# Side-chain chemistry of a minibinder against OrgA/MxiK

The site on OrgA/MxiK, a type III secretion apparatus protein from Enterobacteriaceae, mixes hydrophobic helix faces with charged side chains and polar loops. A binder must cover the nonpolar surface without stranding polar groups away from water or a partner. All structures and binding outcomes here come from computation, and none from experiment.

Target sequence: MYAETQRILYDPVSWIHPHRFPAIENLSSVRCQSVLNDLLLEGFKLSTDCVDLNNSRERYIISHWALLPGAALMAACHRHRAKLARSGLIAKLDKVTQQFALSCLTESESQGHERLTAQELVRLACQEAMAFSCSLSVSIRERVPLLFSSSPTISHSAVYSENDELLLRMAIQHAKRAS

Starting 66-residue binder: MFFLRILRKLARRLKKRGDEESAKLAADVLKIIKAAQRNDDDYFSAVYKPSSGKDSSLKLLYEASR

In silico complex, binder last:
Amino acid sequence: MYAETQRILYDPVSWIHPHRFPAIENLSSVRCQSVLNDLLLEGFKLSTDCVDLNNSRERYIISHWALLPGAALMAACHRHRAKLARSGLIAKLDKVTQQFALSCLTESESQGHERLTAQELVRLACQEAMAFSCSLSVSIRERVPLLFSSSPTISHSAVYSENDELLLRMAIQHAKRAS
Amino acid sequence: MFFLRILRKLARRLKKRGDEESAKLAADVLKIIKAAQRNDDDYFSAVYKPSSGKDSSLKLLYEASR
Repeated sequence: MYAETQRILYDPVSWIHPHRFPAIENLSSVRCQSVLNDLLLEGFKLSTDCVDLNNSRERYIISHWALLPGAALMAACHRHRAKLARSGLIAKLDKVTQQFALSCLTESESQGHERLTAQELVRLACQEAMAFSCSLSVSIRERVPLLFSSSPTISHSAVYSENDELLLRMAIQHAKRAS
Repeated sequence: MFFLRILRKLARRLKKRGDEESAKLAADVLKIIKAAQRNDDDYFSAVYKPSSGKDSSLKLLYEASR
């Protein structure tokens, strides 16, 4: 738990989405990585205040950090599966994500005829992860969007229900079994 | 650009250390900056490669967000 917490807080190079900051093979030395991490903390204005390890949801997201982007995508695909079917995006997803998206976990959205672009789906996935983390420590909340190539600009969910939390937890377990 | 700004700062901080190893690393950073300035799209192809090698939902999201 401490080692993963320290990596999330002080080693963003190891987990940041490559569209936020690309991995550079030629700069793998410990000295470069150390300085680069300091610069990313400064550049993204990331706090390093203590996380709350007494909070079970915070421990859960820390221990599943690597699975979070894929699981958030699965949750978003499931929640918006009617729109995905209309847009043809389901056929482009891997089988593990398709299985979760088409499962009978929740009632489908109503009959909207809107379509989703892949970029909109990424933002919805980011929103799933942000909603899960909205009550957690500042340090965790600041970092979650950096796991994704794109995040919503100004939207937030007013209410985050136990069913919403369960959906993401199920997606994380589904991703874990498939790894 | 945020990426190039961070790399320039990296090169400057490495030069400030004053030792020969850090100076060599700073020179490598400057070469990467020059490559990135010449070919932004080619730079992303040369520096970042998706890890899986298979089509995946994460690869789809990465490509779609470009």

Each step mutates the parent, the best binder so far, and is compared with it.

## Step 1

With I6V + R13W + L60D + S65H, predicted binding is reduced. The binder repositions, and its shorter Val6 keeps the target's Phe21 and Leu39 but loses Leu40. Trp13 lies against target Arg31 and Val35, giving up Arg13's salt bridge to target Glu42, a plausible cost. Positions 60 and 65 remain marginal. The parent stays.

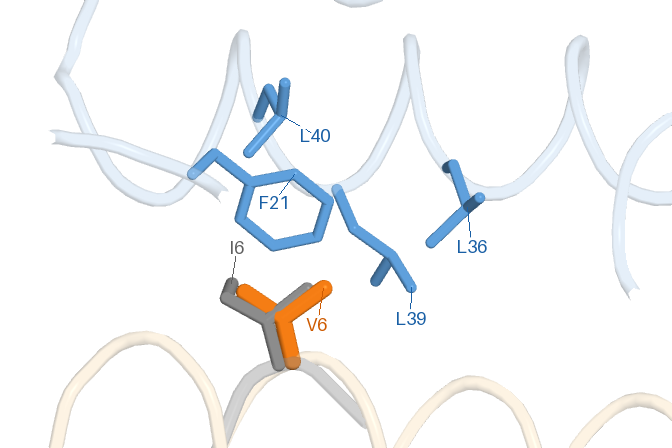
I6V beside target Phe21, Leu39 and Leu40, with the old side chain gray, the new one orange and target residues blue. Here and below, any dashes link polar atoms that lie close in one sampled model; the discussion ignores those that don't recur across predictions.

## Step 2

I6F + L14D + L60Q comes out far behind in the prediction and is dropped. No reliable complex emerges. Phenylalanine may crowd Ile6's place among target Phe21, Leu39 and Leu40, while aspartate removes the hydrophobic surface that Leu14 offers target Arg31.

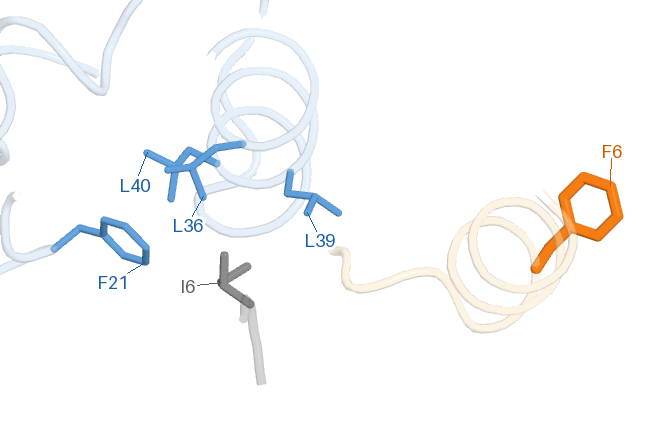
I6F overlaid on the parent's pose, near target Phe21, Leu39 and Leu40.

## Step 3

Computed binding goes down sharply for L14I + L25R + L61F, which is discarded. Its placement is uncertain. In the parent, Leu14 and Leu25 both meet target Arg31, and Leu61 meets target Val122. An arginine at 25 could repel Arg31, though the other mutations may contribute.

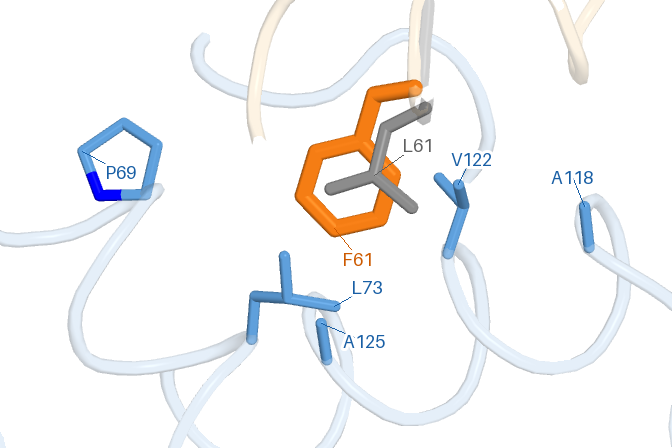
L61F with target Pro69, Ala118 and Val122.

## Step 4

I6Q + L10I + S65Q greatly reduces predicted binding, so the parent stands. The model cannot place this variant with confidence. Glutamine brings a polar amide to Ile6's hydrophobic patch, and β-branching at 10 may spoil the fit against target Val35 and Leu39. Ser65 only grazes target His19 in the parent.

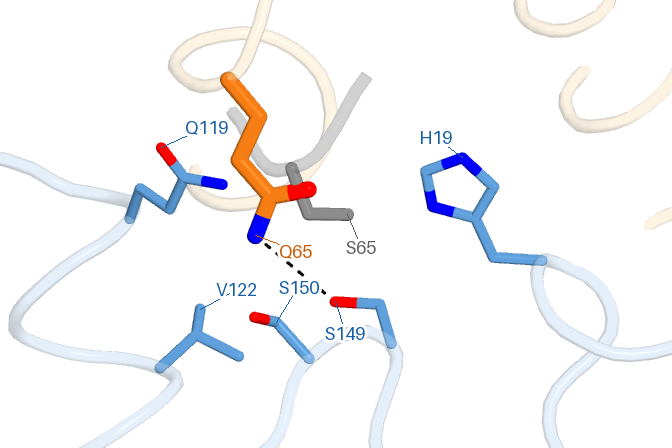
S65Q near target His19, Gln119 and Ser149.

## Step 5

Predicted binding is essentially unchanged by R17H + Y43I + L61K, and the parent is kept. In a somewhat different pose, His17 still meets target Arg31 without Arg17's like charge, while Lys61 loses Leu61's contact with target Val122. Position 43 stays off the interface. These effects may cancel, or each may be small.

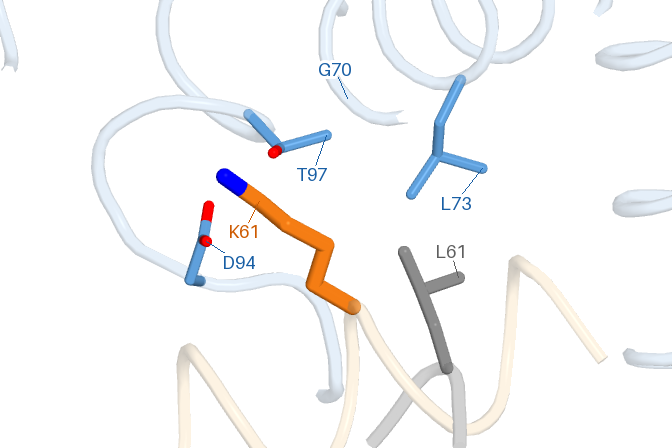
L61K near target Leu73, Asp94 and Thr97, with the old binder overlaid on the new pose.

## Step 6

F2T + L58T + A64V + R66S falls far behind in the prediction and is set aside. Phe2 covers target Gly43 and Phe44, whereas Thr2 only brushes Phe44, and Thr58 loses Leu58's contact with target Pro69. The lost hydrophobic cover probably outweighs Val64's added reach to target Val122. Ser66 is peripheral.

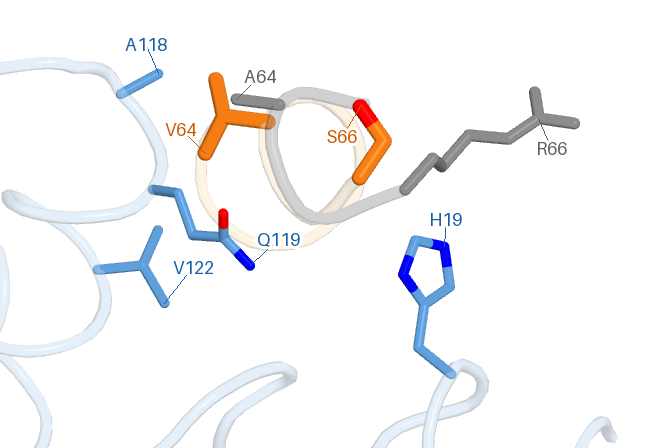
A64V and R66S near target Ala118, Gln119 and Val122.

## Step 7

L60N + S65A + R66M leaves computed binding about level, and the parent remains. Asn60 hydrogen-bonds to the backbone of target Lys92, which Leu60 only skims. Ala65 settles against target Ala118 and Gln119, and position 66 stays free. The added contacts bring no evident benefit.

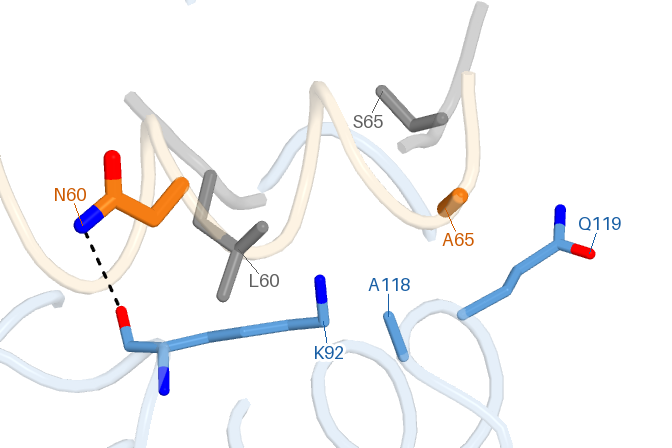
S65A and L60N with target Lys92, Ala118 and Gln119, the old binder overlaid on the new pose.

## Step 8

Under L7E + K9G + L10Y + D55Y, predicted binding drops steeply, and none of the mutations is retained. No dependable pose is found. Glu7 puts charge near target Phe21, Ile24 and Leu27. Gly9 removes a side chain from target Leu39 and may weaken the first helix, while Tyr10 may be too bulky for Leu10's place. Asp55 is at the interface margin in the parent.

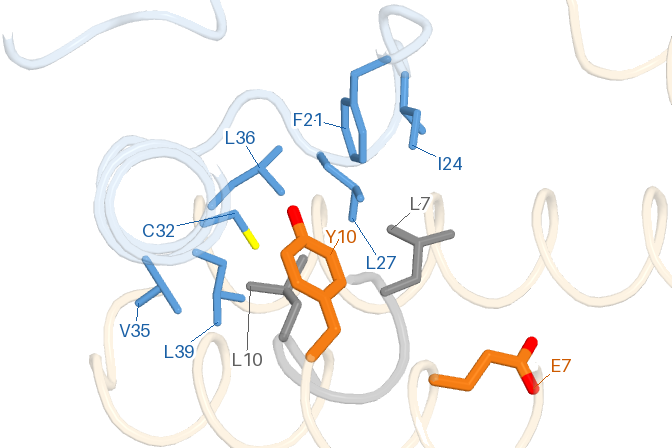
L10Y and L7E overlaid on the parent's pose, near target Leu27, Val35 and Leu39.

## Step 9

F2M + S65L + R66P comes out behind in the prediction and is not adopted. Met2 keeps target Gly43 and Phe44, Leu65 gains a firmer contact with target His19, and Pro66 skims target Gln119. Binder Ile6 loses target Leu40, but that also happens without net cost in step 5. The contacts leave the decline unexplained.

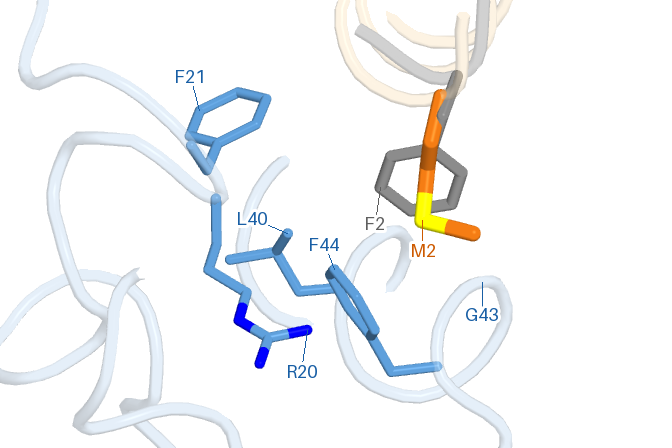
F2M beside target Phe21, Gly43 and Phe44.

## Step 10

Computed binding goes down with R17W + L25W + V47I + L60E, leaving the parent in place. Trp17 spans target Arg31 and Val35, Trp25 trades target Arg31 for Leu27, and Ile47 moves from target Ile24 to Pro22. Glu60 finds no partner. The bulky indoles may drive the accompanying repositioning, which separates binder Leu14 from Arg31.

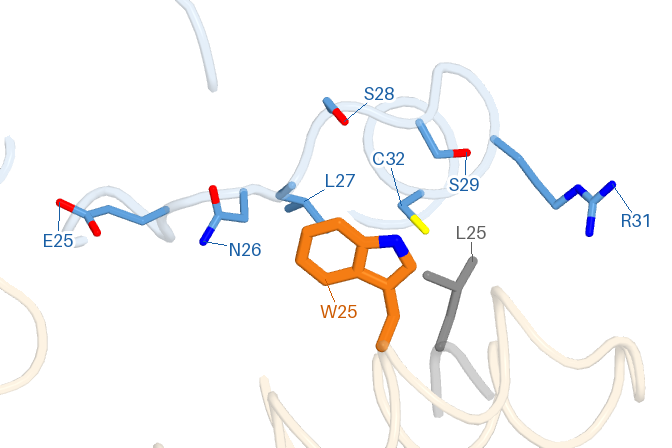
L25W with target Leu27, Arg31 and Cys32.

## Step 11

R17Q + D19Q + S57Y lowers predicted binding greatly and is abandoned. The complex is too uncertain to read. Neutral Gln19 cannot reproduce Asp19's salt bridge to target Arg31, a loss that may outweigh removing the like charge at 17. A rigid tyrosine may also fit poorly where Ser57 hydrogen-bonds to target Asp94 and Thr97.

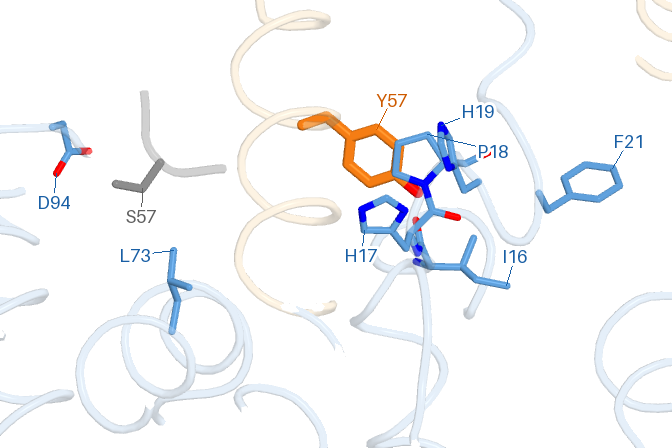
S57Y overlaid on the parent's pose, near target His17, His19 and Asp94.

## Step 12

With I32V + D40P + Y48L, predicted binding is improved, and this variant becomes the parent. Tyr48 meets only target Pro18, whereas Leu48 also reaches His19 and Pro22. Val32 keeps target Ile24 and Leu27, and position 40 stays outside the interface. Smaller aliphatic side chains may seat better along this target loop, although no mutation is tested alone.

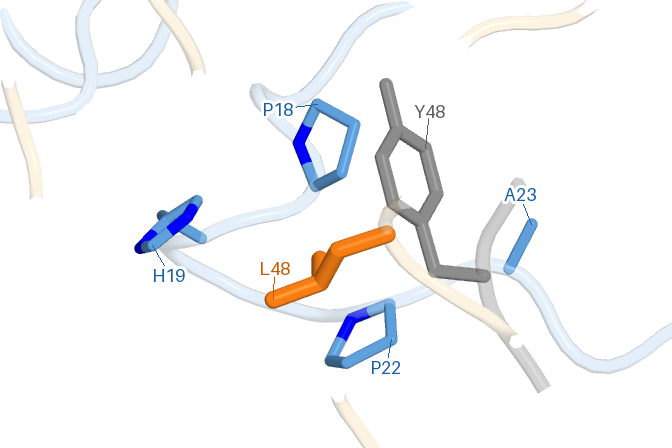
Y48L against target Pro18, His19 and Pro22.

## Step 13

F2Y + S56K + A64S trails the new parent in the prediction and is dropped. Tyr2 hydrogen-bonds to the backbone of target Gly43 but loses Phe21. Lys56 gives up Ser56's slight contact with target Asp94, and Ser64 only grazes target Ala118. The new hydrogen bond may not repay the cost of taking a hydroxyl out of water.

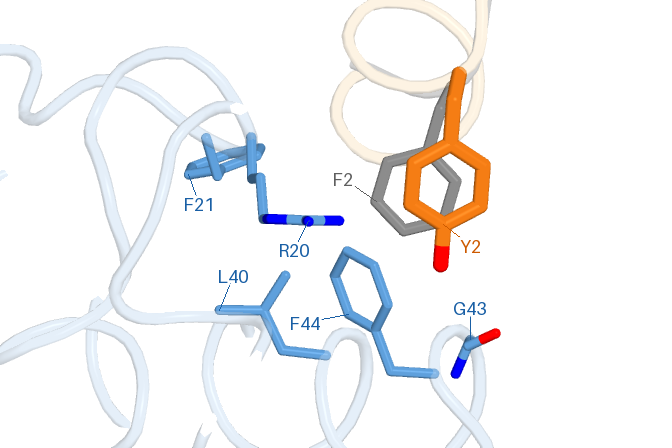
F2Y beside target Phe21, Gly43 and Phe44.

## Step 14

Predicted binding is reduced by R13M + L14M + V32I + F44L, so the parent is retained. Met13 keeps target Val35 and Leu39 but cannot form the Glu42 salt bridge, echoing step 1. Met14 moves from target Arg31 to Val35, Ile32 loses target Ile24, and Leu44 preserves Phe44's contact with target Pro22. The missing charge pair is one likely contributor.

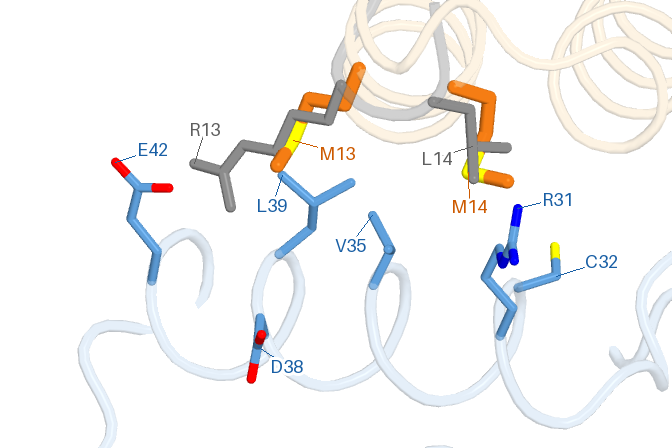
R13M and L14M with target Arg31, Val35, Leu39 and Glu42.

## Step 15

M1S + F3Y + D28N + S57E comes out ahead in the prediction and is carried forward. Glu57 exchanges Ser57's partners, target Asp94 and Thr97, for hydrogen bonds to His17 and Ser149, and lies along Val122 and Phe148. Tyr3 keeps target Phe21 and Pro22 but loses Ile24, while Ser1 and Asn28 make no lasting contact. The flexible glutamate's new network is the likeliest source of the gain, though it is not isolated.

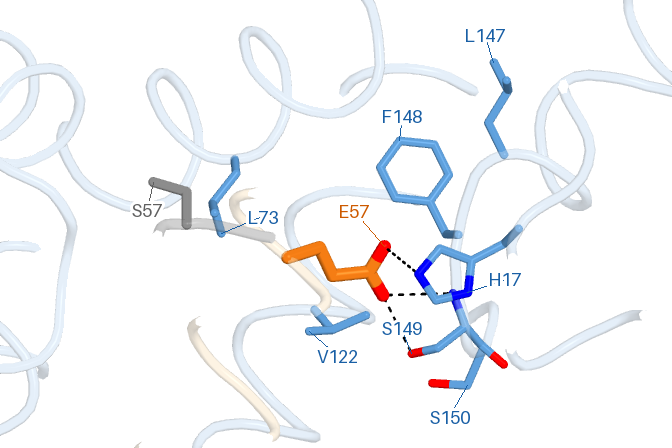
S57E with target His17, Val122, Phe148 and Ser149, the old binder overlaid on the new pose.

## The final design

The best design combines I32V + D40P + Y48L with M1S + F3Y + D28N + S57E. Its interface is confidently modelled, and its predicted binding is far better than at the start.

Final sequence: SFYLRILRKLARRLKKRGDEESAKLAANVLKVIKAAQRNPDDYFSAVLKPSSGKDSELKLLYEASR

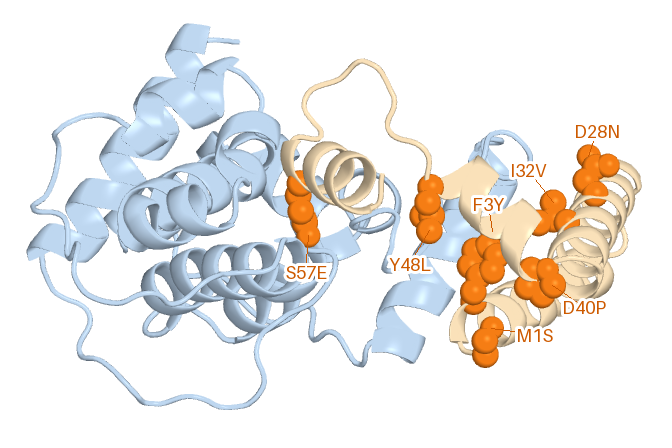
The final complex, with the target pale blue, the binder pale orange and side chains that differ from the start as orange spheres.

## What the predictions favor

Because mutations come in groups, these preferences are inferences. On the binder's first helix, the predictions favor Phe2 over target Gly43 and Phe44, an aromatic ring at 3, and aliphatic Ile6 and Leu10 against the target's Phe21, Val35 and Leu39 patch. Arg13 supplies both a nonpolar stem and a charge for target Glu42. Target Arg31 is best served by binder Leu14 and Leu25 alongside acidic Asp19 and Glu21.

The target loop from Pro18 to Ile24 suits compact hydrophobic side chains, as in binder Val32 and Leu48. At binder position 57, a flexible hydrogen-bond acceptor that reaches target His17 and Ser149 is favored.

The predictions argue against polar or oversized replacements at binder positions 6, 10 and 25, and against removing the charges at 13 and 19. Added contacts near the binder's C-terminus do not by themselves ensure better computed binding.